# Nanobody design against a halobacterial output domain

The target is the Halobacterial output domain-containing protein from Halogeometricum.

Target sequence: MSNDTTTADSNAVPTNEPPRERLLHEIVSRVAEANDCGVFDLRPVSEVVDPEALEALLIASNTTMTVTFAYEGGLVRVSEAGVEFEFELD

Starting nanobody, numbered sequentially along the chain: QVKLEESGGGLVQAGGSLRLSCAASGRDIEYWEMGWFRQTPGKERELVAAILGDGSSTHYADSVKGRFTISRDNAKSTVYLQMNSLKPEDTAVYYCAARPLVDSTNYWGPGTQVTVSS

Backbone model:
């Protein structure tokens, strides 16, 4: 007997956001949340990582990829599993 | 190119409410970060509120939390700032701001005056 529940998001609006914009969206949202600030308070993410290169590696790749880069006092880790941010430990 | 135009400013009594609107034209801003800033003479512009493109994340300056609400209607390419419980300290020129996530360019409207009298 299998559960055939496919409603992962009952209030979902299908996103038509381009994959690159969605990826950048999630990155800046996570970092702003960690810093308790708005996106305008952050350095523009395009000044830190090339968005086109990030898209090519993570979205167009046929293999599992993880990209890590420094941003706003911490490390951003991006993979097919999602976006993680952790402040750098010293 | 993007053009931003604010409206809804004016004179209001302390304790009153205003709703600012920012209409965008020229490009689709659906996925941009949008925000409201304000400026008093002799001071730098300060962030009041910001909203991410899909509305999933909002941020407010401490001085307006609980009183102001930012929202957006992407079908109308419009961002709103509902300002309640207004104080004389809220008197300023309010500017709409927009930034696409893929570059560092900020776009600004010409501003709208809000004056709160006691």
């Amino acid at each position: 007997m299998s559960n055939d529940t496919t409603t992962a998001d009952s209030n979902a609006v299908p996103t038509n956001e381009p994959p690159r914009e969605r990826l950048l969206h999630e990155i800046v949202s996570r970092v702003a949340e960690a810093n308790d600030c708005g996106v305008f308070d952050l350095r523009p993410v395009s000044e830190v990582v090339d968005p086109e290169a990030l898209e090519a590696l993570l979205i167009a790749s046929n293999t599992t990829m993880t990209v890590t880069f420094a941003y706003e006092g911490g490390l951003v880790r991006v993979s097919e599993a999602g976006v993680e941010f952790e402040f750098e430990l010293d | 190119q993007v053009k931003l135009e604010e409206s809804g400013g004016g004179l209001v009594q302390a304790g009153g409410s205003l709703r600012l609107s920012c209409a965008a034209s020229g490009r689709d801003i659906e996925y941009w970060e949008m925000g409201w800033f304000r400026q008093t003479p002799g001071k730098e512009r300060e962030l009041v509120a910001a909203i991410l493109g899909d509305g999933s994340s909002t941020h407010y300056a401490d001085s307006v939390k609980g009183r102001f609400t930012i929202s957006r209607d992407n079908a109308k390419s419009t961002v709103y700032l509902q300002m309640n419980s207004l104080k004389p300290e809220d008197t300023a020129v309010y500017y709409c701001a927009a930034r696409p996530l893929v570059d560092s360019t900020n776009y600004w409207g010409p501003g709208t005056q809000v004056t709160v009298s006691s």

All structures and binding outcomes here are computed, and none comes from an experiment.

## The three CDR loops

What does L101V do in the binder's CDR3?

Result: The predicted effect is neutral, so the starting design remains the baseline. The side chain gets shorter, but neither version has a reliable placement on the target, leaving no contacts to compare.

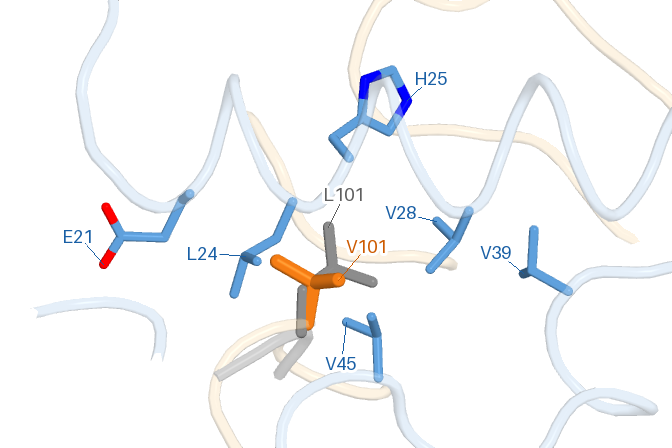
L101V near target L24 and H25, with the old side chain gray, the new one orange and target residues blue. The close-ups each come from a single predicted structure, whose polar contacts are dashed; only those that persist from model to model count as bonds in the text.

How does G35T/A98S, in CDR1 and CDR3, fare?

Result: The predicted effect is negative. Both mutations add a hydroxyl group, but with the placement still uncertain, contacts cannot explain the decline.

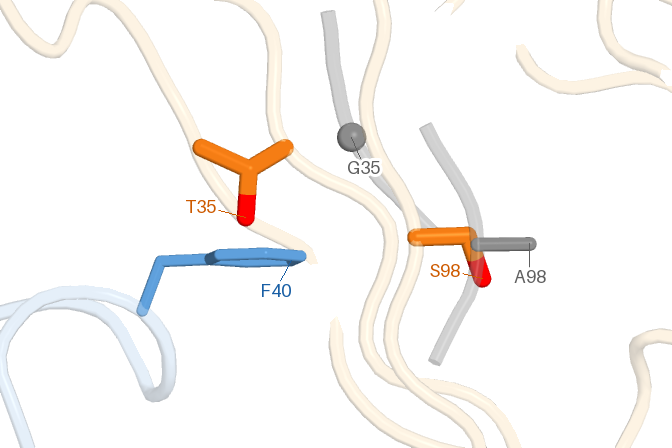
G35T/A98S beside target F40.

What follows from S56G/P100A, in CDR2 and CDR3?

Result: The prediction is essentially unchanged. Gaining glycine and losing proline should loosen the loops, yet no dependable binding mode emerges.

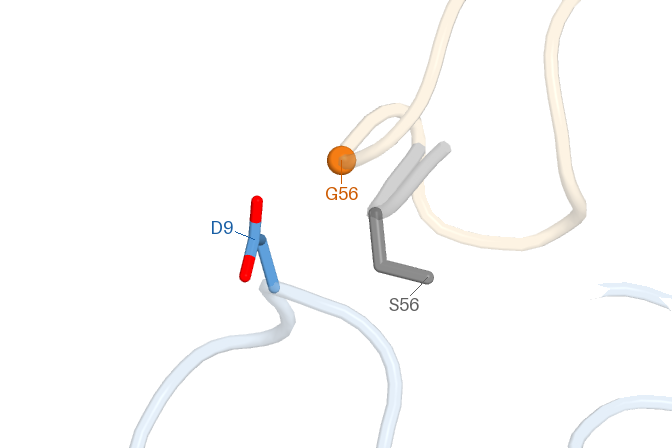
S56G with target D9.

What about L101Y in CDR3?

Result: Its predicted effect is neutral. An aromatic ring here leaves the placement unresolved, and the baseline stands.

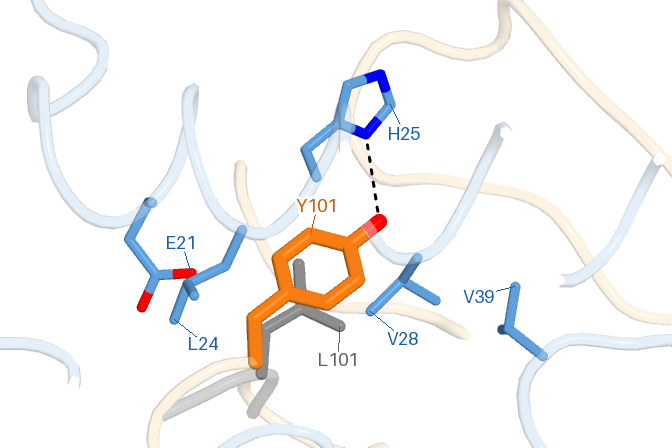
L101Y near target E21, L24 and H25.

## Around binder positions 101 to 103

What happens with E30R/E33M/L101V/V102D, spanning CDR1 and CDR3?

Result: The predicted effect is positive, and this candidate becomes the baseline. The binder now has a defined position. Its M33 rests against target V39 and F40, and its V101 against target L24 and H25. Binder D102 forms a salt bridge with target R20 and a backbone hydrogen bond to target S46, while R30 finds no lasting partner.

Nonpolar packing combined with a charge pair plausibly anchors the complex. No single mutation can take the credit, and L101V alone was neutral.

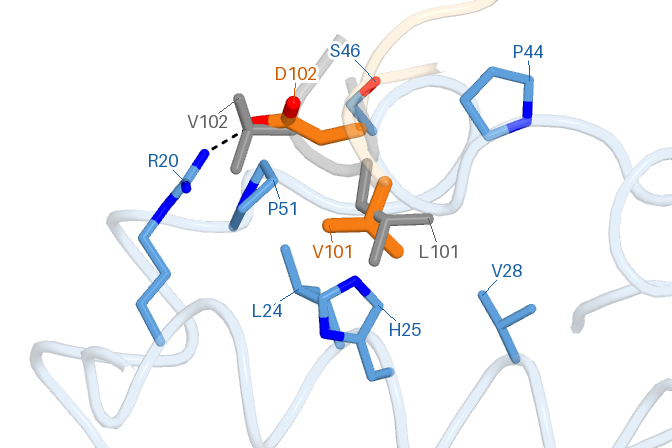
L101V/V102D among target R20, L24, H25 and S46.

How does CDR3 respond to V101Q/D103N?

Result: The predicted effect is strongly negative, and the placement becomes unreliable. Binder V101 lay against target L24 and H25, whereas D103 only grazed target P44. Polar glutamine may suit that packing site poorly, although the lost charge at 103 could also matter.

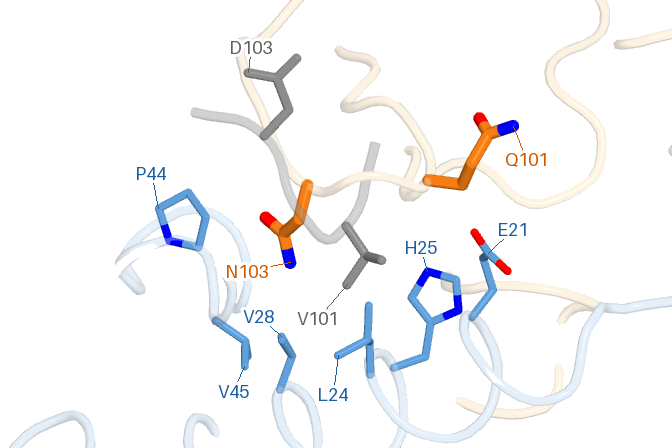
V101Q/D103N laid onto the earlier design's pose, near target L24, H25 and P44.

What does D102E change in CDR3?

Result: The predicted effect is neutral, and D102 stays. Glutamate preserves the salt bridge to target R20 and the backbone bond to S46, and also reaches target P51. Elsewhere, binder Y31 loses a hydrogen bond to the backbone of target N16. Either acid appears to serve.

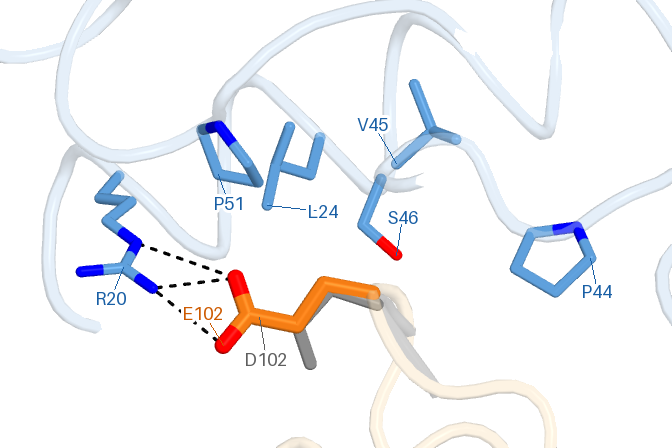
D102E with target R20, S46 and P51.

## CDR2, CDR3 and nearby positions

How does L52F/G55Y play out in CDR2?

Result: There is little predicted change, and the baseline is kept. Binder F52 adds target V28 and S29 to leucine's contacts with H25 and V39. Where glycine had no steady partner, Y55 meets target T15 and hydrogen-bonds to R22.

The binder shifts, however. Its H59 trades target S29 for C37 and G38, and its Y31 and S57 lose hydrogen bonds. The gains and losses may cancel.

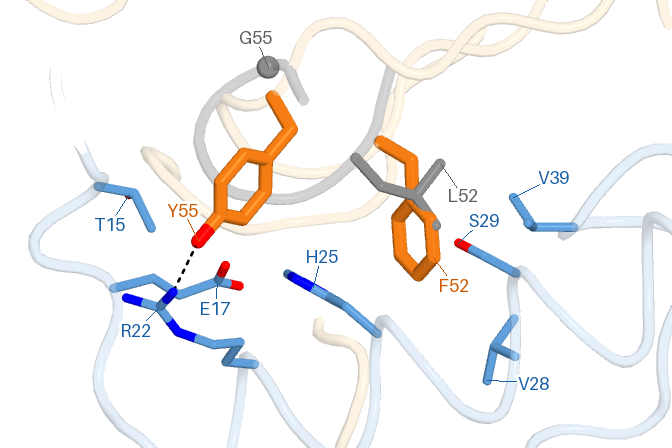
L52F/G55Y with target T15, R22, H25, V28, S29 and V39.

What comes of M33L/L52V/V101L/S104T, across all three loops?

Result: A large negative effect is predicted, with no trustworthy placement left. All four original residues touched the target: M33 at V39 and F40, L52 at H25 and V39, V101 at L24 and H25, and S104 at P44. The replacements are chemically similar, which suggests that shape matters, but no one mutation can be blamed.

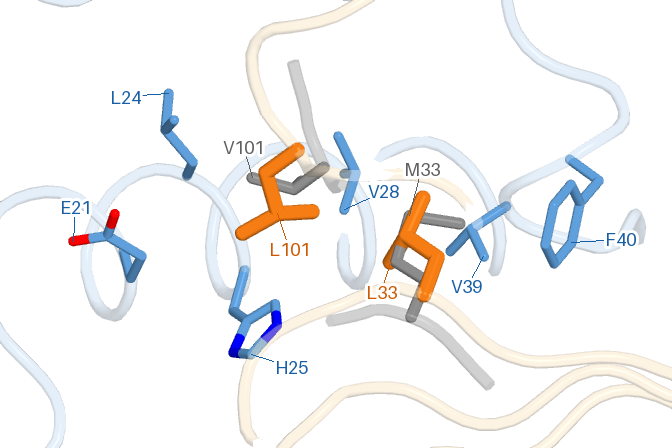
V101L/M33L near target L24, H25, V39 and F40.

What is the effect of N106I, at the end of CDR3?

Result: The predicted effect is positive, giving a new baseline. Asparagine only brushed target F40, while isoleucine sits against it, and the binder's framework L47 joins in. Binder R99 loses a hydrogen bond to the backbone of target V39. Better nonpolar cover for the aromatic ring probably outweighs that loss.

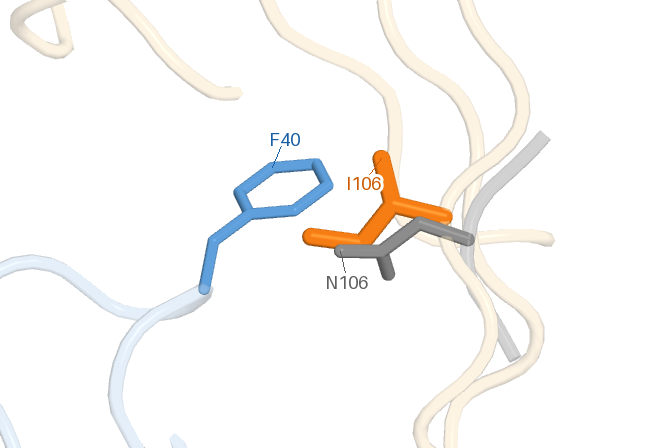
N106I beside target F40.

How does S57I/P100G, in CDR2 and CDR3, compare?

Result: This pair has a positive predicted effect and is carried into the baseline. Binder position 57 exchanges a hydrogen bond with target S29 for packing against H25 and E26 on the same helix. Position 100 has no consistent target contact before or after, and binder A50 leaves target F40. The new packing may help, as may a more flexible CDR3, but the two are not separated.

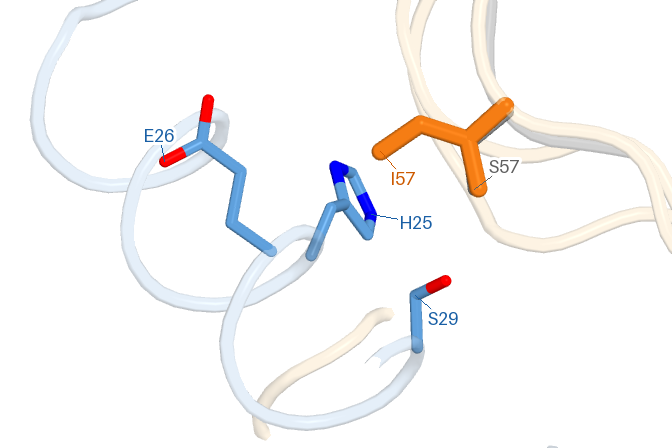
S57I with target H25, E26 and S29.

## CDR1 and the loops alongside it

What does Y31F/G35A/H59K/D103S do across the three loops?

Result: The predicted effect is sharply negative, and the binder shifts. Its H59 had hydrogen-bonded to target S29 and lain against S29, E33 and V39. K59 instead forms a salt bridge with target D36 and touches C37.

Binder F31 stays against target N16, E17 and P18 but loses the backbone bond to H25. Binder A35 makes fuller contact with target F40, S103 still skims P44, and D54 lets go of T15. Lysine may draw the binder out of position, though it is not tested alone.

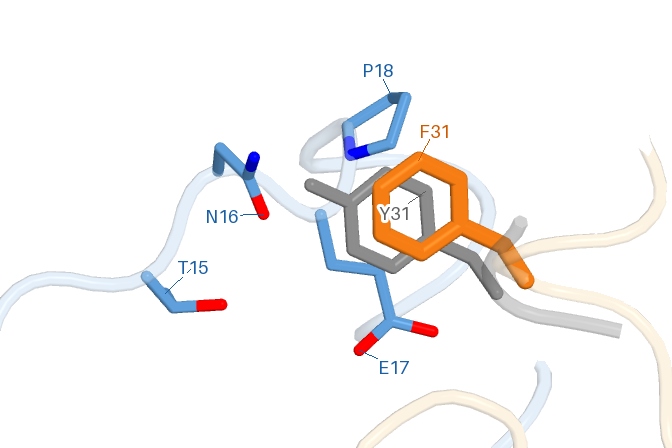
Y31F with target T15, N16, E17 and P18.

What happens in CDR2 with G53H/I57A?

Result: Here the predicted effect is strongly negative. Binder G53 scarcely reached target E17 and H25, whereas histidine contacts both and hydrogen-bonds to E17. Binder A57 gives up isoleucine's packing on target H25 and E26, merely grazing S29 and V39. The binder moves, with its Y31 leaving target N16 and its D54 losing the hydrogen bond to T15. Crowding at 53, lost packing at 57, or both could be responsible.

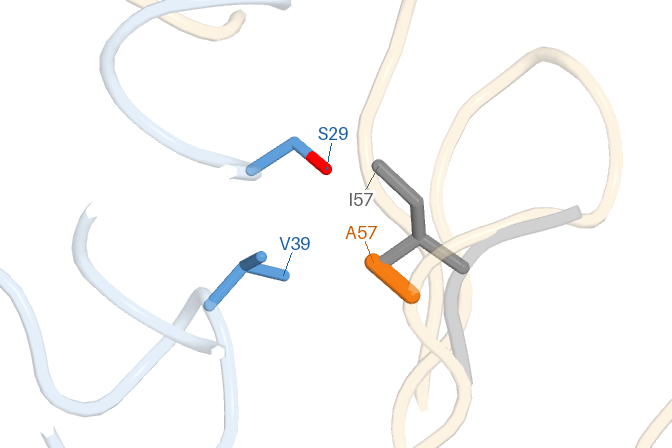
I57A near target S29 and V39, with the old binder laid onto the new pose.

How does Y31D/I106V, in CDR1 and CDR3, turn out?

Result: The candidate shows a large negative predicted effect. Binder D31 keeps the backbone bond to target H25, but loses the ring's packing against N16, E17 and P18 and puts a negative charge near E17. Binder D54 also loses its hydrogen bonds to target T15 and E17. Since V106 still contacts target F40, position 31 is the likelier cause.

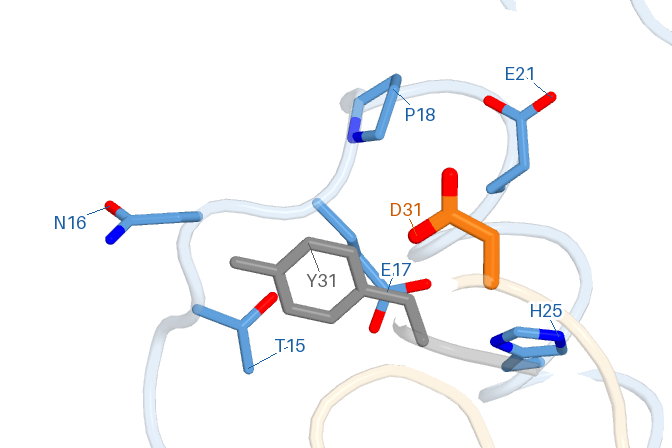
Y31D with target N16, E17, P18 and H25.

What about Y31F/G35S in CDR1?

Result: The predicted effect is neutral, so the baseline holds. Binder F31 retains the packing against target N16, E17 and P18 and the backbone bond to H25, suggesting that tyrosine's hydroxyl is dispensable. Binder S35 touches target F40 more fully than glycine did, while D54 loses target T15 with no evident net cost. The earlier decline with Y31F therefore probably involved the accompanying mutations.

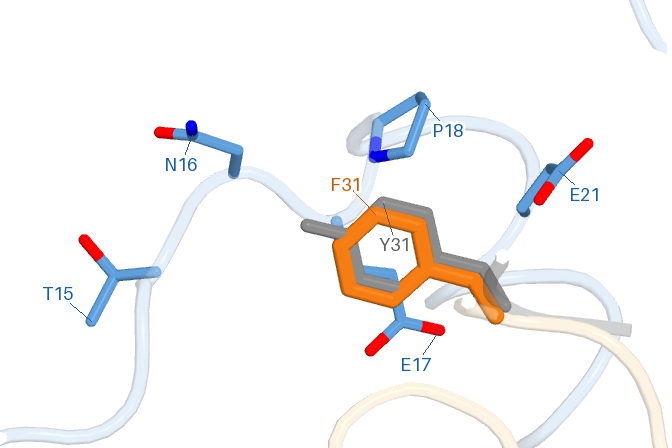
Y31F near target N16, E17, P18 and E21.

What follows from R99E/S104G in CDR3?

Result: The predicted effect is negative. Binder E99 still lies against target F40 but lacks arginine's hydrogen bond to the backbone of L42, which a carboxylate cannot donate. Binder G104 keeps only faint contact with target P44, and L47 leaves target G38. Either mutation could contribute.

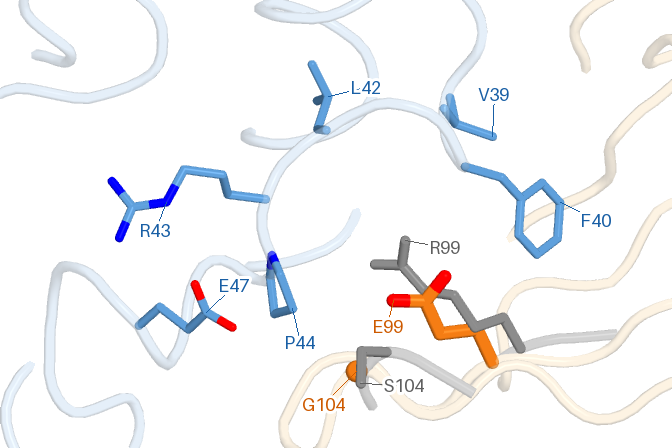
R99E/S104G with target F40, L42 and P44.

## The whole interface

The best design carries E30R/E33M/S57I/P100G/L101V/V102D/N106I. It has a confidently modelled interface and is predicted to bind far better than the start.

Final sequence: QVKLEESGGGLVQAGGSLRLSCAASGRDIRYWMMGWFRQTPGKERELVAAILGDGSITHYADSVKGRFTISRDNAKSTVYLQMNSLKPEDTAVYYCAARGVDDSTIYWGPGTQVTVSS

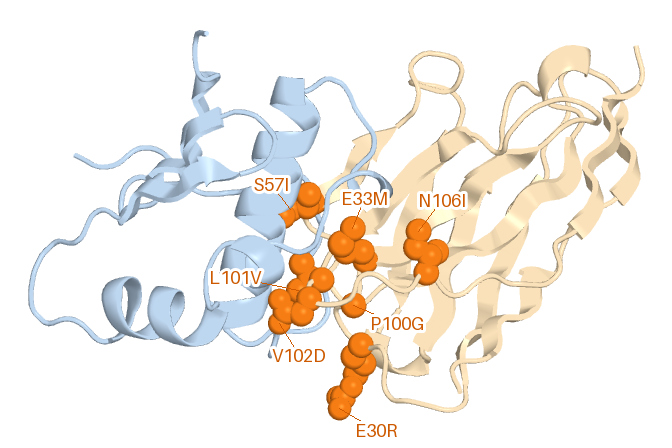
The final complex, with the target pale blue, the binder pale orange and side chains that differ from the start as orange spheres.

The predictions favor nonpolar cover around target F40, supplied by binder M33, A97, I106 and framework F37 and L47. Isoleucine at 106 has the clearest individual support. Along the target helix bearing L24, H25 and S29, they favor hydrophobic V101, L52 and I57, together with the hydrogen-bonding H59.

Around these patches, the modelled interface suits an acid at binder position 102 facing target R20, and an aromatic ring at 31 against target N16 to P18. It also favors keeping binder R99, which bonds to the backbone of target L42, and S104 against target P44.

The changes to avoid are acids at binder positions 31 and 99, glutamine at 101, lysine at 59, bulk at 53 combined with a small residue at 57, and reshaping several packing residues at once. Each was tested alongside other mutations, so these cautions are inferences from predicted outcomes.